Minibinder designs against a DUF2591 domain-containing protein

A tyrosine on a strand of the target, a DUF2591 domain-containing protein from Gammaproteobacteria, meets two helices of a 65-residue minibinder. Around it lie further strand residues and loops bearing several acidic side chains. All structures and effects described here come from computation rather than experiment.

Target sequence: MNVATLEGKQLDYWMYQHACGVLETKVSQAEFESGYAAGKFQFTEDKALLVDLMENYTINVQRLAGEWLASTSGHSYYADTPLVACIRLVVALTFGNTVKED

Starting binder: SSLTKEEIREAIAQLERMVKESERLKAEAEAAGDSEENRLAAESYGNIIAGVQFKIKKLRRQLAQ

Predicted complex (target, then binder):
């Protein structure tokens, strides 16, 4: 499945896995599901995260066709919000442009 | 968003033009040689194409409702 089409809870799960790697904690789908039901790990809804991602990953964000493009070091991702574009980009930097979903 | 059907058709047309331009630029990057810069450009246009085509698919579904 292309990272370019990940959104919502699916994208939040891959971002959770990225965050586990950064924090050097074990990935747990049970922790994600339990936390997500309690309102945690909703990265795609966390607008405060945008500035942190842009700074930590040196991401340029620009308007494109009425929506948004996030880019760094020649890698680019498109989305309808700057936050989702940045999260797709960060997930792709970690896991590549395609991930197993089904 | 409460777009009219005509606004959805216009958005699809704009996005289809963007896909065509991105496909052209991707092909140019692929033809330009095996540099890292060209490889990353082709990859980035591919990511843009996939995201925009996904948006077109969603808009076409909305238009059919």
């Amino acid at each position: 499945m292309n990272v370019a089409t990940l959104e919502g809870k699916q994208l939040d799960y891959w971002m959770y896995q990225h965050a586990c790697g950064v924090l050097e904690t074990k990935v747990s789908q049970a922790e994600f599901e339990s936390g997500y039901a309690a309102g945690k790990f909703q990265f795609t809804e966390d607008k405060a995260l945008l500035v942190d991602l842009m700074e930590n990953y040196t991401i340029n964000v620009q308007r494109l066709a009425g929506e948004w493009l996030a880019s760094t070091s020649g890698h680019s991702y498109y989305a309808d919000t700057p936050l989702v574009a940045c999260i797709r980009l960060v997930v792709a930097l970690t896991f590549g442009n395609t991930v197993k979903e089904d | 968003s409460s777009l009219t059907k005509e606004e959805i058709r216009e958005a699809i047309a704009q996005l289809e033009r963007m896909v065509k331009e991105s496909e052209r630029l991707k092909a140019e990057a692929e033809a330009a040689g095996d540099s890292e810069e060209n490889r990353l450009a082709a990859e980035s246009y591919g990511n843009i194409i996939a995201g925009v085509q996904f948006k077109i698919k969603k808009l076409r579904r909305q238009l059919a409702q």

At the start, the binder's first helix rests Met18 against target Leu64, Ala65 and Tyr78. On its second helix, Glu43, Ser44 and Asn47 form hydrogen bonds, Ile48, Val52 and Phe54 supply nonpolar packing, and Lys55 and Lys58 pair with target glutamates.

M18A, in the first helix, is predicted to make the binder bind better. Alanine gives up the methionine's packing and only grazes target Ala65, while binder Gln14 now settles against that residue. The smaller side chain may let the helix sit more comfortably. This design becomes the current lead.

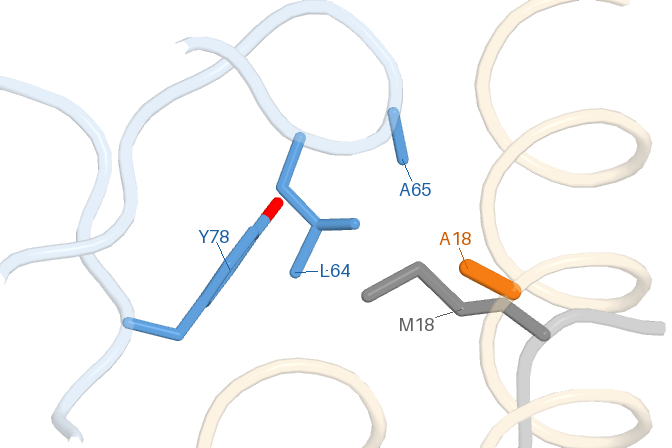
M18A, with the old side chain in gray, the new one in orange, and target Leu64, Ala65 and Tyr78 in blue. Dashes in these pictures mark polar contacts in a single prediction; the text counts only contacts that most of the models share.

Placed in the current lead, V52P with K58Y seems very unfavorable to modelled binding. In the second helix, Val52 lies against target Tyr78 and Lys58 forms a salt bridge with target Glu7; the variant cannot be placed reliably. Proline tends to break helices and tyrosine lacks the positive charge, so either could be responsible.

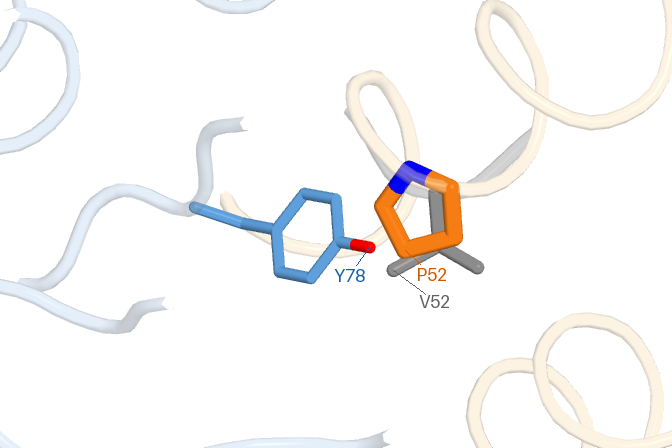
V52P laid onto the earlier design's pose, beside target Tyr78.

The variant with G51I and V52M may well bind far less tightly than the current lead, by prediction. Binder Gly51 lightly brushes target Ala4 and Tyr78, next to Val52's contact with that tyrosine. No dependable binding mode emerges. Added bulk plausibly holds the second helix off the target, though the substitutions are not separated.

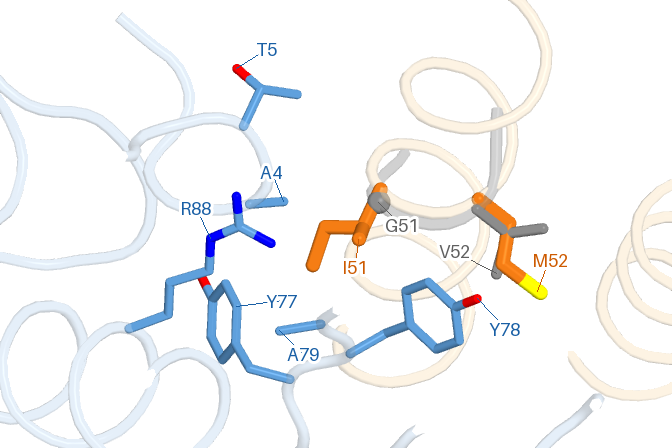
G51I and V52M laid onto the earlier design's pose, with target Ala4, Thr5, Tyr77, Tyr78, Ala79 and Arg88.

S2N leaves predicted binding about the same. Neither serine nor asparagine at this loop position near the binder's N-terminus keeps any contact with the target. The current lead retains serine.

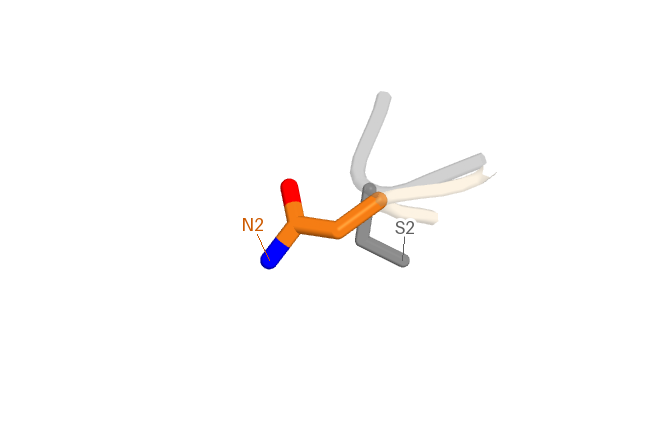
S2N, with no target residue close enough to draw.

Together, E43S and F54T appear strongly unfavorable to computed binding. Binder Glu43 hydrogen-bonds to and leans on target Asn97, while Phe54 covers target Thr5 and Glu7. The variant's position is uncertain, perhaps because shorter side chains loosen two well-separated holds along the second helix at once.

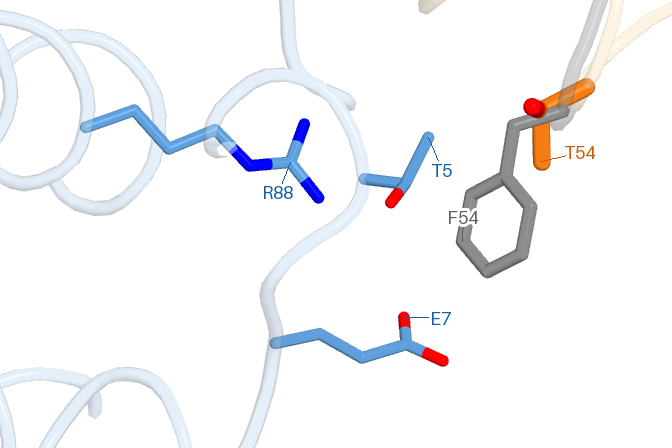
F54T beside target Thr5, Glu7 and Arg88.

Taken alone, the L40R variant is expected to bind less tightly than the current lead. Leu40, on the second helix, skims target Ser73, Gly74 and His75. Arginine gains a hydrogen bond to the Ser73 backbone and rests on Gly74, so the contacts do not explain the decline. Confining a flexible, charged side chain may cost more than the bond returns.

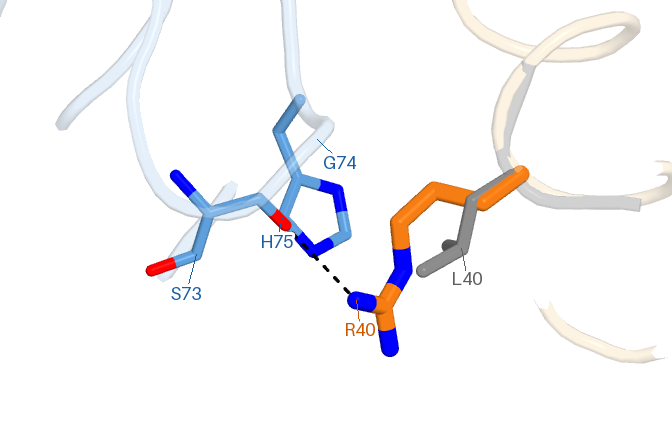
L40R beside target Ser73, Gly74 and His75.

V52I makes no real difference to predicted binding. Isoleucine sits against target Tyr78 just as valine does, suggesting that either branched, nonpolar side chain serves and the extra carbon adds little. Valine stays.

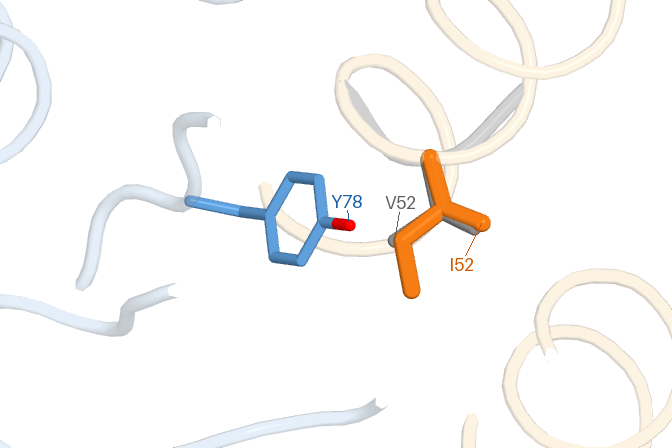
V52I beside target Tyr78.

It seems that Q14R with E36A is favorable to modelled binding. Arginine in the first helix keeps the glutamine's packing against target Ala65 and adds a hydrogen bond to its backbone, a natural role for a long hydrogen-bond donor. Binder position 36 has no lasting contact either way. Elsewhere, binder Leu40 now presses on target Gly74 and His75, while Ser44 loses its bond to the target's Ser76 backbone. The arginine offers the more visible explanation, but is not tested alone. Both substitutions enter the current lead.

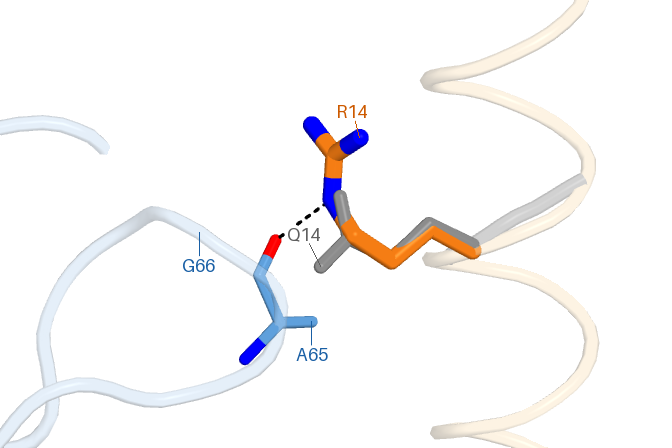
Q14R beside target Ala65 and Gly66.

The design with L40E and F54V is predicted to bind much less tightly than the current lead. It replaces the leucine lying on target Gly74 and His75 and the phenylalanine lying on target Thr5 and Glu7, and yields no trustworthy complex. Putting a charge at one packing site and shrinking the other could both contribute.

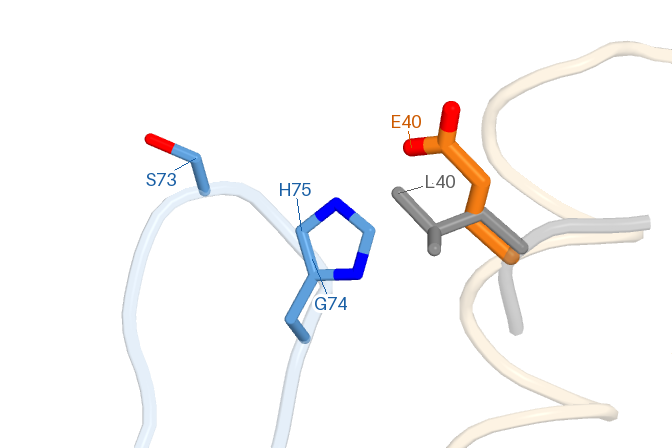
L40E beside target Ser73, Gly74 and His75.

S44H and K55M together make computed binding far worse. In the current lead, Ser44 hydrogen-bonds to the backbone of target Gly74, and Lys55 forms salt bridges with target Glu67 and Asp80 while lying along Tyr78. The variant has no reliable placement. Methionine cannot replace the lysine's charge, and histidine may be too large for the serine's place.

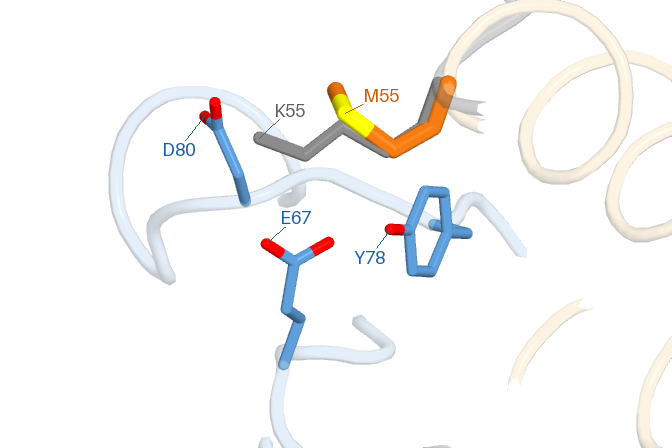
K55M laid onto the earlier design's pose, with target Glu67, Tyr78 and Asp80.

Added to the current lead, L3M with K20A appears favorable to predicted binding. Neither binder position, one in the N-terminal loop and one in the first helix, holds a target contact before or after. The contacts leave this gain unexplained, though an effect on the binder's own fold is possible. Both substitutions are carried forward.

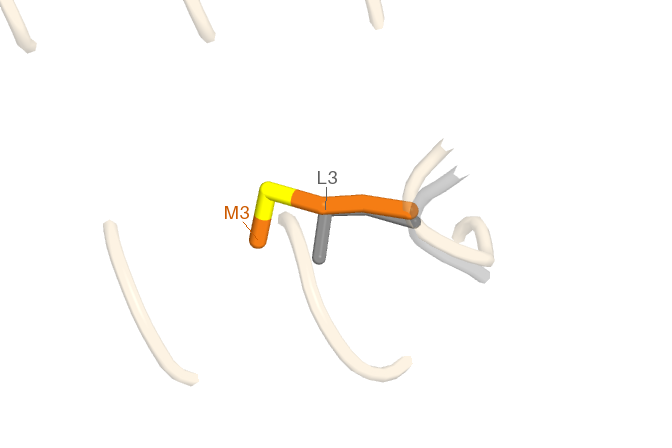
L3M, with no target residue close enough to draw.

The variant with E21V and G46A may well bind less tightly than the current lead, as modelled. These positions, one on each of the two helices, make no sustained contact with the target in either design, so the interface offers no explanation.

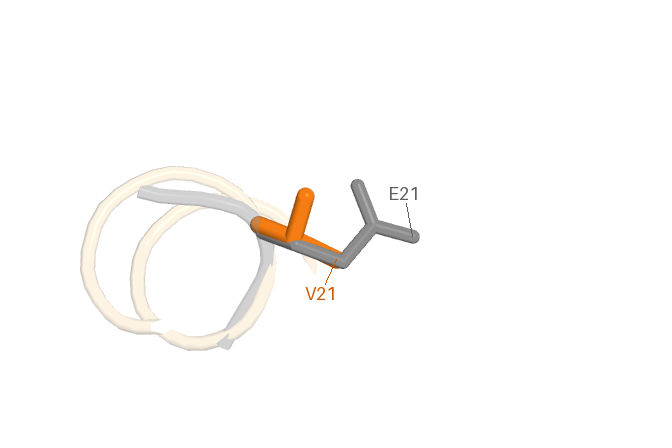
E21V, with no target residue close enough to draw.

A18I with K58M is predicted to make the binder bind far worse. Binder Ala18 only grazes target Ala65, and Lys58 pairs with target Glu7; the variant finds no convincing position. Isoleucine restores bulk where alanine outperformed methionine, and the second substitution removes the charge needed for the salt bridge. Either may matter.

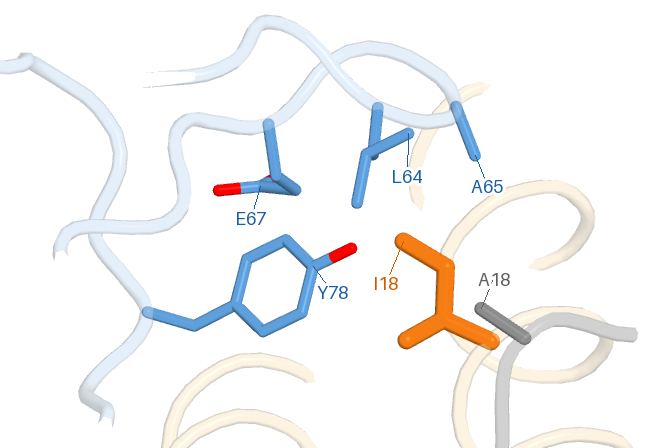
A18I beside target Leu64, Ala65, Glu67 and Tyr78.

In combination, G51F and K55I seem highly unfavorable to computed binding. A large ring replaces the glycine near target Ala4 and Tyr78, and isoleucine cannot pair with target Glu67 and Asp80. The complex is again uncertain. Both designs that enlarge binder Gly51 fare badly, as do both that replace Lys55, but each carries a second substitution.

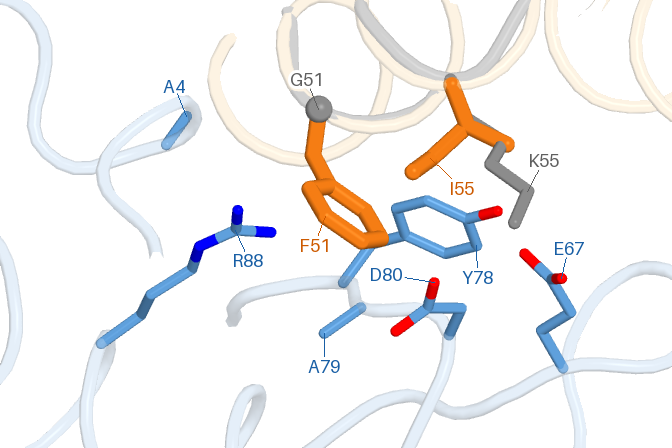
G51F and K55I laid onto the earlier design's pose, with target Ala4, Glu67, Tyr78, Ala79, Asp80 and Arg88.

On its own, the N47Q variant is expected to bind less tightly than the current lead. Binder Asn47 hydrogen-bonds to target Tyr77 and Asn97 and rests against the tyrosine. Glutamine keeps both interactions with Tyr77 but touches Asn97 without bonding to it. The extra methylene probably carries the amide past the point where it can serve both partners.

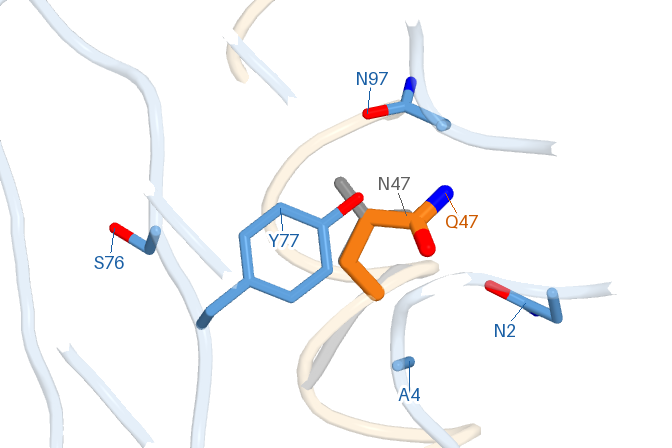
N47Q among target Asn2, Ala4, Ser76, Tyr77 and Asn97.

E43N with S44E makes predicted binding much worse. Binder Asn43 keeps the hydrogen bond to target Asn97 but loses the packing. Glu44 trades the serine's bond to the target's Gly74 backbone for one to Ser76 and lies across Gly74, His75 and Ser76, while binder Leu40 loses contact with His75. The glutamate may crowd this stretch or partly bury its charge, although the shorter residue at 43 could share the blame.

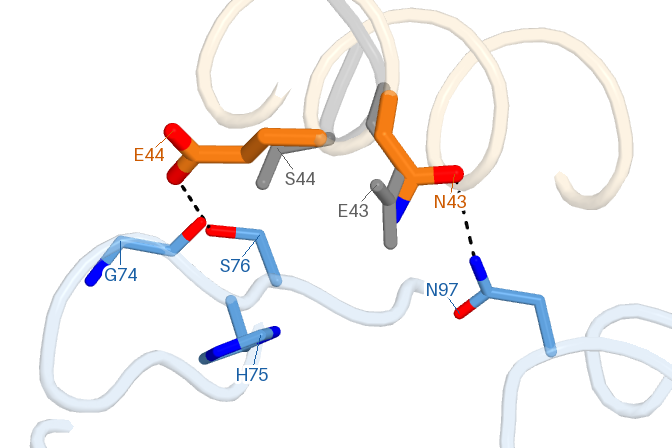
S44E and E43N with target Gly74, His75, Ser76 and Asn97.

It seems that L15K with Q53K is unfavorable to modelled binding. Leu15, in the first helix, rests on target Tyr78; lysine instead bonds to the target's Ala65 backbone and pairs with Glu67. Binder Lys55 loses its hold on Glu67 and Tyr78 and gains packing against target Asp80. Position 53 has no regular target contact in either design. The new Lys15 may compete with Lys55 for the glutamate while leaving the tyrosine less covered.

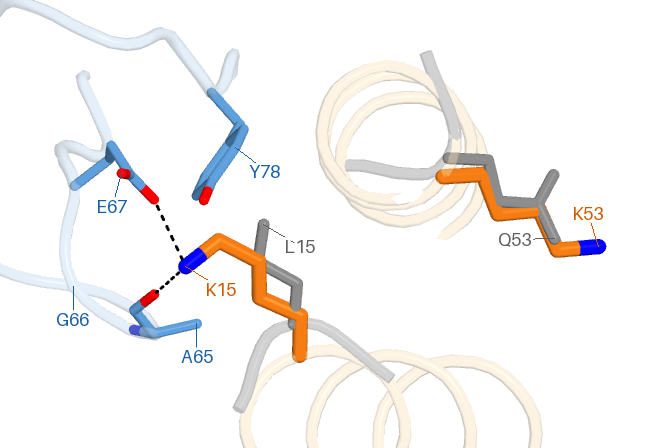
L15K and Q53K with target Ala65, Gly66, Glu67 and Tyr78.

The best design overall carries L3M, Q14R, M18A, K20A and E36A. It is predicted to bind far better than the starting binder, and its interface is modelled with confidence.

Final binder: SSMTKEEIREAIARLERAVAESERLKAEAEAAGDSAENRLAAESYGNIIAGVQFKIKKLRRQLAQ

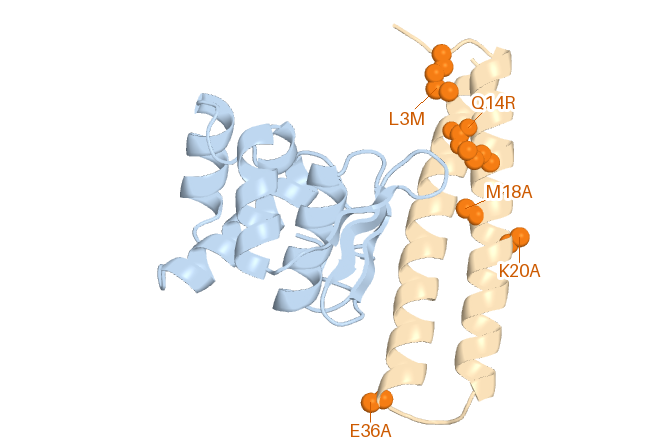
The final complex, with the target in pale blue, the binder in pale orange, and side chains that differ from the start as orange spheres.

The predictions favor a binder that surrounds target Tyr78 with moderately sized nonpolar side chains: leucine at 15 and valine or isoleucine at 52. Further packing comes from Leu40 on target Gly74 and His75, Ile48 on target Leu69 and Ser76, and Phe54 on target Thr5 and Glu7. Lysines suit the target's acids, with Lys55 facing Glu67 and Asp80 and Lys58 facing Glu7. Polar side chains appear to need a particular reach: Asn47 for target Tyr77 and Asn97, Glu43 for Asn97, a small Ser44 for the Gly74 backbone, and a long Arg14 for the Ala65 backbone.

The predictions also favor keeping binder positions 18 and 51 small, and avoiding proline in the second helix, charge at 15 or 40, and bulk at 44. The preferences at 18, 40 and 47, and the tolerance for isoleucine at 52, rest on single substitutions. The others are inferred from paired substitutions or from contacts alone, and are less certain.